# Mutating a minibinder against a Leptospira VapC toxin

The binder covers a mostly helical surface of its target, a VapC family toxin from a type II toxin-antitoxin system of Leptospira. Nonpolar side chains share this surface with glutamates, lysines and a few loop residues.

Target sequence: MNYLIDTHCILWCISDPEKLSKNVLKIIENSSNRIIVSSISLWEIALKIRLKKLEISGFKEENIPELLTKMNIEIMDFSGDEAILFSKFELLDHKDPFDLFLIYLSIKRNYTLISRDSVISKMKLKGFKTIW

Starting minibinder sequence: SSIVEKIKRLAASLKNDPENAIDLSVLRWFLKIAYEGGTRNFRQAIETIKRLAERNGNEELKEEAEHEKSFSKEEIEEIKKAIRESQKRLAAQ

Folding the sequences together gives this model.
């Protein structure tokens, strides 16, 4: 099974894994599952650090890709077609463009989105799967 | 001394090196998800201990870790505490 994790979940895996649910931990420990981070979430982290809305302690942000790889978490890029065709993705008035893009990618790639966000988990969209 | 005590001593003596900081976090991660089960995740924790030991010149711990099959819940908590203390020390440098 292929699981896409959201930006908050990345930060929890790295710095505060106690915040992961028991259900998510069971998913991650199962070696048949792929745990995937979109490069857009890494870009969001970089943006928030640049804007001084996020501070990382204990290691530098440039070490995050190596850290994720060593944790058996895959970093996945998206294509130019995937990027531009987001313009055709119609979703309710959700303000966070990063959340919207992750939802869109999860549907496009048939991944299950791991997210703690209750607004996201309550969405009923064709092809959208989410878990926590 | 036990392997757990050797791991704790290694963590306490790590130099301020980006690779040590990364591997401390990786070790904490695999100890968390190995505790929830799975021999694959335990082996990843062992491989991380071996990398830390080798990078820091502790061939005895590297060889001893290869033969380790499991840690008890109490042992995992001891190691995780030592990791957090090491992370705090290194961050203060």
């Amino acid at each position: 099974m292929n699981y896409l994790i959201d930006t908050h979940c990345i930060l929890w895996c790295i710095s505060d894994p106690e915040k992961l649910s028991k259900n998510v931990l069971k998913i991650i420990e199962n070696s048949s599952n792929r745990i995937i981070v979109s490069s857009i979430s890494l870009w969001e982290i970089a943006l928030k650090i640049r804007l001084k809305k996020l501070e990382i302690s204990g290691f530098k942000e440039e070490n995050i890709p190596e850290l994720l790889t060593k944790m058996n978490i895959e970093i996945m890029d998206f294509s130019g077609d995937e990027a531009i065709l987001f313009s055709k993705f119609e979703l309710l008035d959700h303000k966070d463009p990063f959340d919207l893009f992750l939802i869109y990618l999860s549907i496009k790639r048939n991944y299950t989105l791991i997210s703690r966000d209750s607004v996201i988990s309550k969405m009923k969209l064709k092809g959208f799967k989410t878990i926590w | 001394s036990s392997i757990v005590e050797k791991i704790k001593r290694l963590a306490a003596s790590l130099k301020n090196d980006p690779e040590n900081a990364i591997d401390l976090s990786v070790l904490r991660w695999f100890l968390k998800i190995a505790y929830e089960g799975g021999t694959r995740n335990f082996r990843q924790a062992i491989e991380t201990i071996k990398r830390l030991a080798e990078r820091n010149g502790n061939e005895e711990l590297k060889e001893e870790a290869e033969h380790e099959k499991s840690f008890s819940k109490e042992e995992i908590e001891e190691i995780k505490k030592a990791i957090r203390e090491s992370q705090k020390r290194l961050a203060a440098q």

Every structure and binding outcome here is a computed prediction, with no measured affinity behind it. Each candidate makes one mutation in the running best, initially the starting design, and is compared with it.

## Candidate 1: W29V

Binder W29, in helix 2, rests against target C13, P17, L20, I28 and M71 and hydrogen-bonds to the M71 backbone. What happens with valine here?

Prediction: Computed binding goes down sharply, and the starting design stays. The model cannot place this binder reliably, so there are no new contacts to read. Valine is probably too short to span this nonpolar patch.

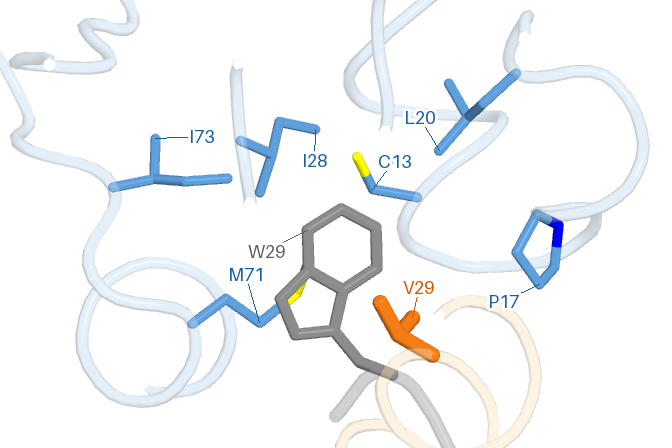
W29V with target C13, P17, L20, I28, M71 and I73; close-ups show the old side chain in gray, the new in orange and target residues in blue. Dashes in these pictures mark polar contacts in a single prediction; the text follows the consensus of the predictions, so the two can differ.

## Candidate 2: R28Y

In helix 2, binder R28 donates a hydrogen bond to the backbone of target S15. How does tyrosine compare?

Prediction: Computed binding goes up, and R28Y is carried forward. Y28 lies against target P17 and E18 and hydrogen-bonds to E18. Binder W29 also reaches target I73, while binder I22 leaves target E66. Tyrosine plausibly suits this spot by offering a ring to the proline and a hydroxyl to the glutamate.

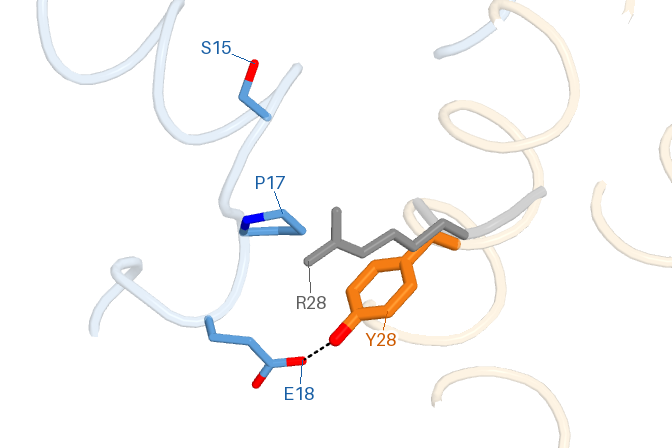
R28Y with target S15, P17 and E18.

## Candidate 3: R51E

Binder R51, in helix 3, holds a positive charge near the likewise positive target K70. What does reversing it with glutamate do?

Prediction: Computed binding stays about level, and the running best keeps R51. The like-charge pairing disappears, but E51 finds no lasting partner on the target, which suggests that the original repulsion costs little.

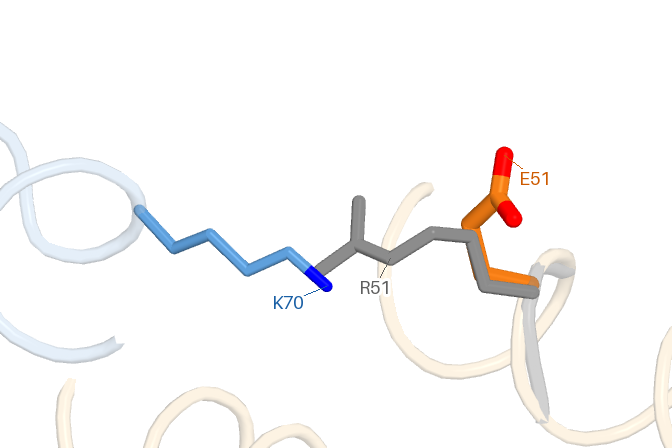
R51E with target K70.

## Candidate 4: E36K

Binder E36, in helix 2, touches target E29, bringing negative charges together. What follows when it becomes lysine?

Prediction: There is little change in computed binding, so E36 stays. K36 makes no consistent target contact, although a salt bridge might seem available. These flexible side chains may simply turn toward water, where their charges matter less.

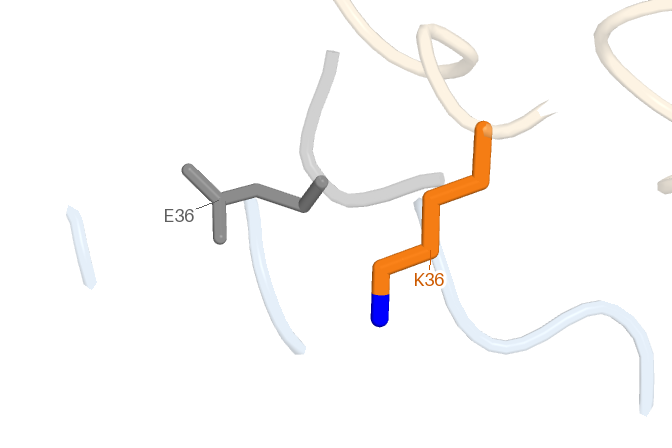
E36K, with the old binder laid onto the new pose and no target residue near enough to draw.

## Candidate 5: S25E

The small binder S25, in helix 2, only grazes target I14, F59 and L67. How does glutamate fare here?

Prediction: Computed binding goes down steeply, and the mutation is dropped. E25 presses against target L67, but closer contact need not be favorable. The likely cost is crowding a larger, charged group among nonpolar residues that cannot replace the water around it.

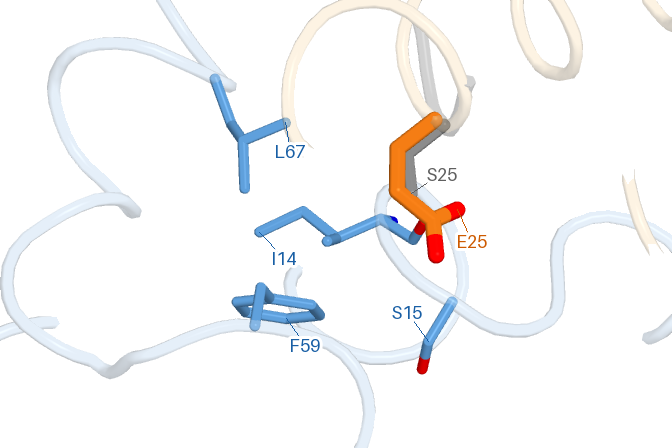
S25E with target I14, S15, F59 and L67.

## Candidate 6: P18Y

Binder P18, in helix 2, has only a glancing contact with target N63. What is the effect of tyrosine?

Prediction: Computed binding is about the same, and P18 remains. Y18 merely brushes target N63 and E66. Binder E19 loses its salt bridge to target K70, while binder E19 and E36 shed their like-charge pairings with target E66 and E29, respectively. These shifts may offset one another.

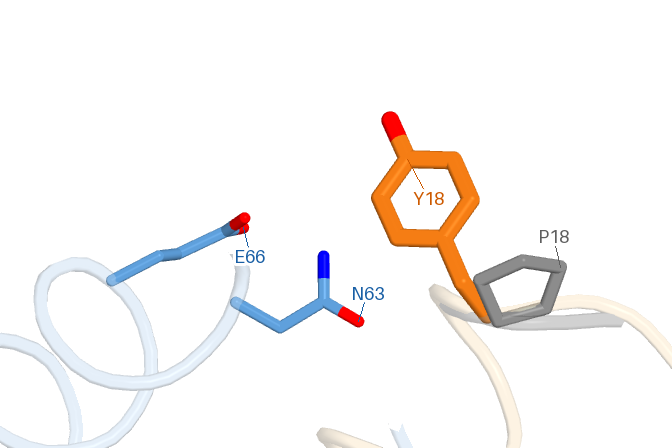
P18Y with target N63 and E66.

## Candidate 7: F30S

The ring of binder F30, in helix 2, leans on target K70 and M71. What happens when serine replaces it?

Prediction: Computed binding goes far down, so F30 is retained. S30 has no stable target contact. Binder Q44 gains a hydrogen bond to the target K70 backbone, but binder E19 loses its salt bridge, W29 its backbone hydrogen bond, and I33 its contact with target I28. The ring seems both to cover nonpolar surface and to keep its neighbors seated.

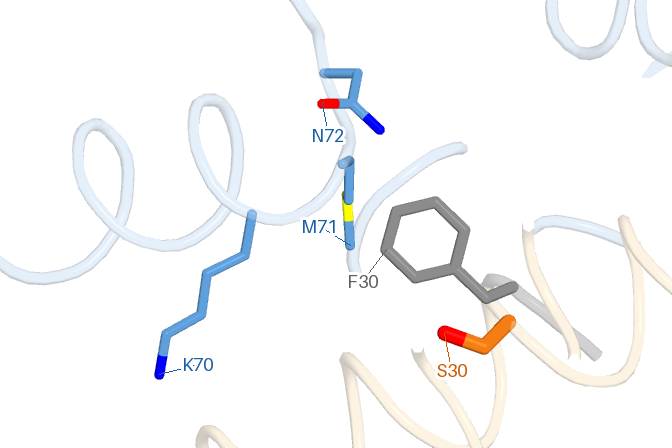
F30S with target K70, M71 and N72.

## Candidate 8: W29V alongside Y28

With Y28 next door, binder W29 touches target C13, P17, L20, I28, M71 and I73 and still hydrogen-bonds to the M71 backbone. What does valine do in this setting?

Prediction: Again computed binding goes down sharply, and W29 stays. V29 reaches only target P17 and M71. Binder I33 slips from target I28 to E29, whose backbone now bonds to binder R40, and binder K32 loses its salt bridge to target E18 and its contact with L25. The interface apparently rearranges without making up for the missing bulk.

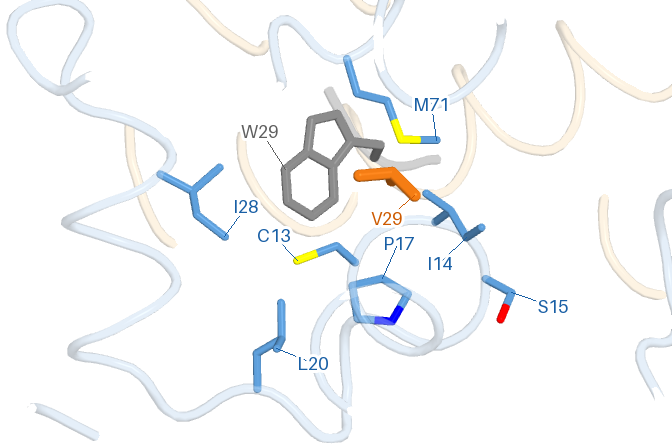
W29V with target C13, I14, S15, P17, L20, I28 and M71.

## Candidate 9: W29I

Binder W29 covers the same target patch around C13, I28 and M71. How does isoleucine, one carbon larger than valine, perform?

Prediction: Computed binding goes down by a wide margin, leaving the running best unchanged. No dependable bound arrangement emerges. Nonpolar character alone appears insufficient, perhaps because a side chain branched next to the backbone lacks a ring's reach and breadth.

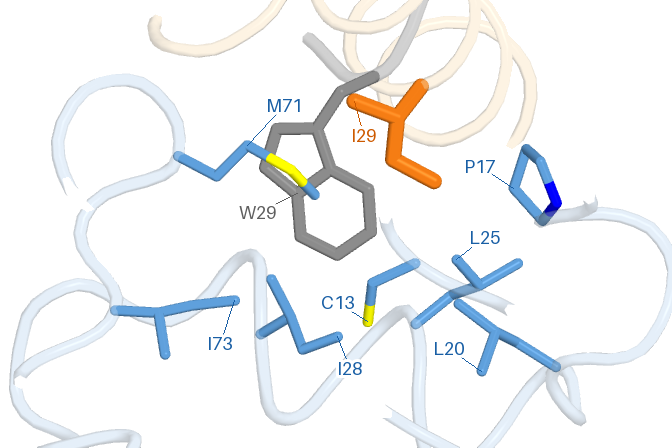
W29I with target C13, P17, L20, L25, I28, M71 and I73.

## Candidate 10: V26E

Binder V26, in helix 2, sits against target K70. What comes of putting glutamate beside that lysine?

Prediction: Computed binding goes down, and V26 is kept. E26 touches target K70 without forming a salt bridge, and binder E19 loses its own bridge to that lysine. New contacts elsewhere, including binder A21 with target F59 and binder S25 with target L67, do not compensate. Position 26 probably meets the lysine's hydrocarbon stem, which suits a nonpolar partner.

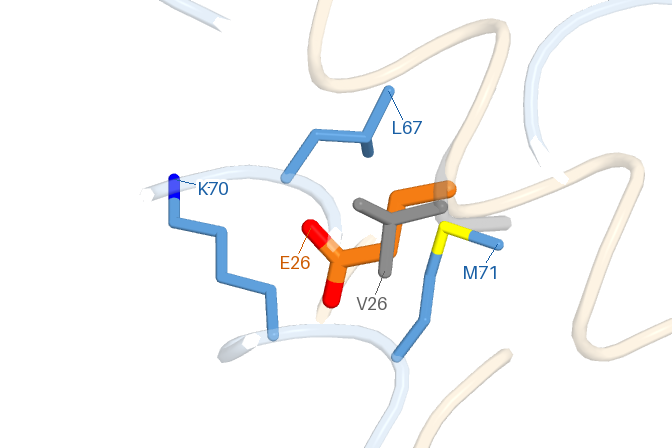
V26E with target L67, K70 and M71.

## Candidate 11: I33H

Binder I33, in helix 2, makes a nonpolar contact with target I28. How does histidine compare?

Prediction: This candidate sends computed binding far down and is set aside. H33 meets target L25 and E29 instead of I28. Among other shifts, binder W29 loses target I73, and a salt bridge with target E18 passes from binder K32 to R84. A polar ring is probably a poor substitute for isoleucine's fit against I28.

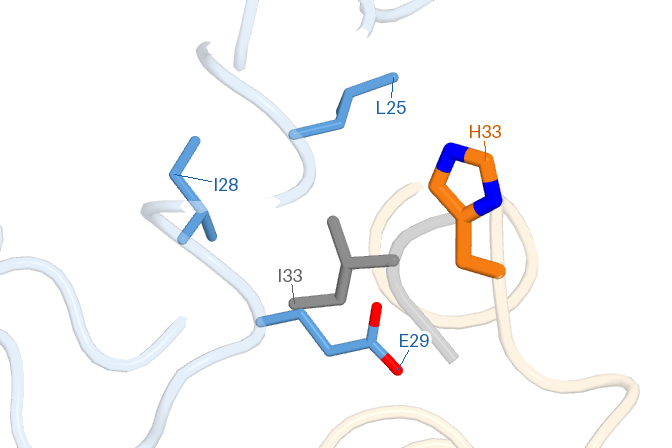
I33H with target L25, I28 and E29.

## Candidate 12: E19K

Binder E19, in helix 2, forms a salt bridge with target K70 while lying near the negative target E66. What does a switch to lysine bring?

Prediction: Computed binding holds roughly steady, and E19 stays. K19 bridges to target E66 instead, and binder I22 also touches that glutamate. Since the target offers both charges here, the mutation seems to trade one pairing for a comparable one.

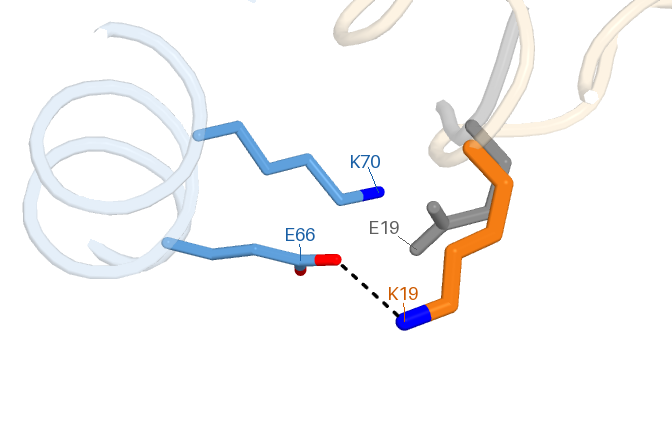
E19K with target E66 and K70.

## Candidate 13: W29F

Binder W29 spreads over target C13, P17, L20, I28, M71 and I73, with its hydrogen bond to the M71 backbone. What happens with phenylalanine?

Prediction: Computed binding goes up, and W29F joins R28Y in the running best. F29 contacts target C13, I28 and M71 without the hydrogen bond. Binder V26 now reaches target M71, and binder I33 and N41 rest against target E29, although N41 loses its bond to that residue's backbone. Given the valine and isoleucine results, an aromatic ring appears to be what matters, and the smaller ring may let its neighbors settle closer.

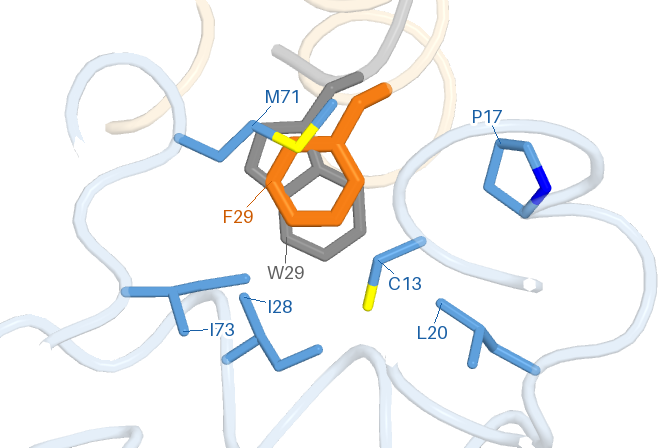
W29F with target C13, P17, L20, I28, M71 and I73.

## Candidate 14: K80M

From helix 5, binder K80 makes a salt bridge with target E18. What is the effect of uncharged methionine?

Prediction: Computed binding hardly moves, so K80 remains. M80 has no persistent target contact, and binder K32 also loses its bridge to target E18, but binder R84 forms one. The positive residues around this glutamate appear able to stand in for each other.

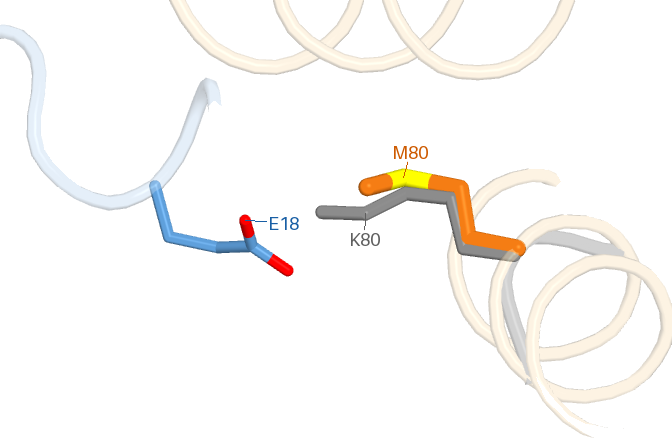
K80M with target E18.

## Candidate 15: I33R

Binder I33 now touches both target I28 and E29. How does a positively charged arginine fare?

Prediction: Computed binding goes down heavily, and I33 is retained. R33 forms a salt bridge with target E29 and touches L25, but leaves I28. Binder F30 loses target K70, and binder K32 no longer lies against target P17 and E18. As with histidine, giving up the nonpolar fit at I28 is the likely cost, and the salt bridge does not repay it.

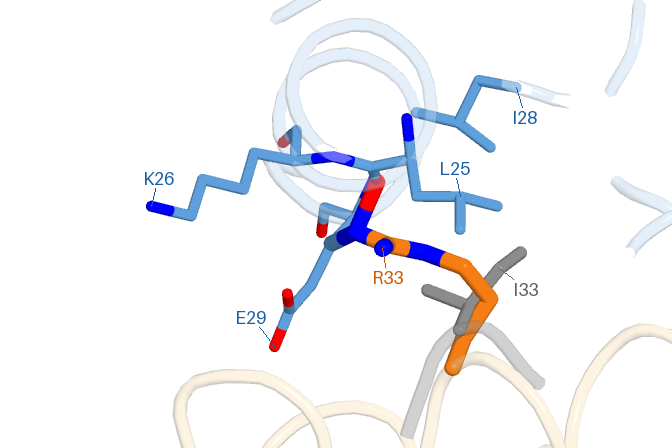
I33R with target L25, K26, I28 and E29.

## Candidate 16: N41A

Binder N41, in helix 3, rests against target E29. What follows from trimming it to alanine?

Prediction: Computed binding goes up, and the running best takes on N41A. The backbones of binder A41 and T39 now hydrogen-bond to target E29. Binder E36 moves from target L25 to K22, and binder I22 picks up target E66. The smaller side chain plausibly gives E29 room to approach the binder's main chain.

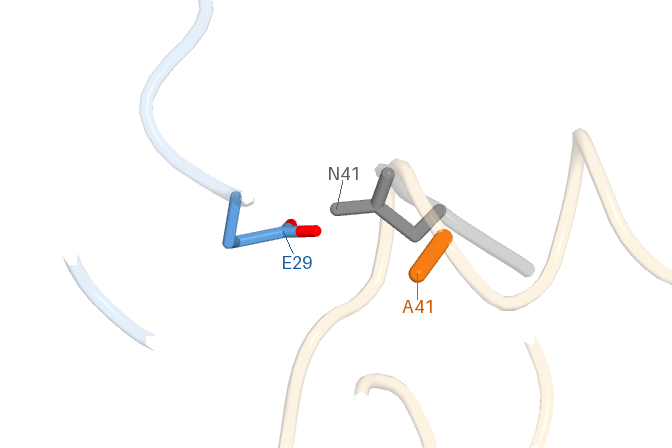
N41A with target E29.

## Candidate 17: T39N

Binder T39, in helix 3, uses its backbone to hydrogen-bond to target E29. What does asparagine do here?

Prediction: Computed binding is essentially unchanged, and T39 stays. N39 makes the same bond, presumably because either residue supplies the main-chain group equally well.

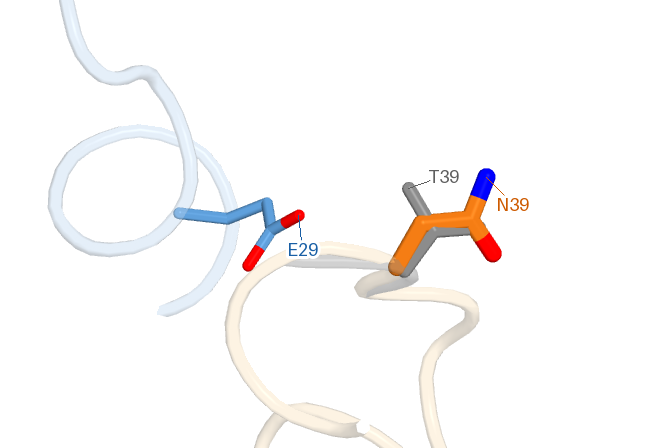
T39N with target E29.

## Candidate 18: S25A

Binder S25 lightly brushes target I14, F59, L67 and M71. What happens when alanine removes its hydroxyl?

Prediction: No clear change in computed binding results, so S25 is kept. A25 skims the same residues. Taken with S25E, this suggests that the position accepts a small, uncharged side chain, with or without a hydroxyl.

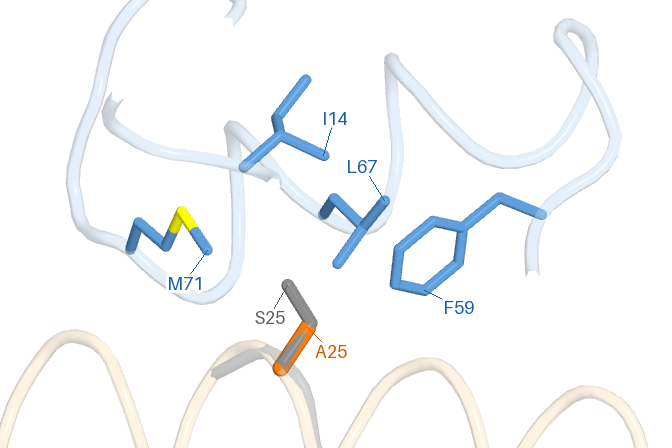
S25A with target I14, F59, L67 and M71.

## R28Y, W29F and N41A together

The best design overall is candidate 16, which carries R28Y, W29F and N41A. Its computed binding is far above that of the starting design, and its interface is predicted with confidence.

Final sequence: SSIVEKIKRLAASLKNDPENAIDLSVLYFFLKIAYEGGTRAFRQAIETIKRLAERNGNEELKEEAEHEKSFSKEEIEEIKKAIRESQKRLAAQ

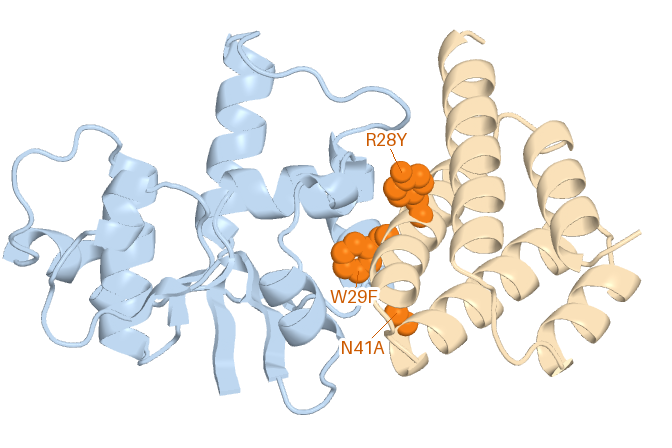
The whole final complex, with the target in pale blue, the binder in pale orange and the side chains that differ from the start as orange spheres.

## What this target wants from a binder

The predictions favor a nonpolar core on binder helix 2. Position 29 needs an aromatic ring against target C13, I28 and M71, with phenylalanine preferred to tryptophan. Binder F30 and V26 cover target K70 and M71, and binder I33 covers target I28.

Around that core, they favor tyrosine at binder position 28 beside target P17 and E18, a small uncharged residue at binder position 25, and alanine at 41, where the binder backbone bonds to target E29. The charge changes tried at binder positions 19, 36, 51 and 80 make little difference to computed binding.

The predictions argue against valine or isoleucine at binder position 29, serine at 30, glutamate at 25 or 26, and histidine or arginine at 33. At positions 26 and 33, they prefer a nonpolar side chain to a charged one even with an opposite target charge close by.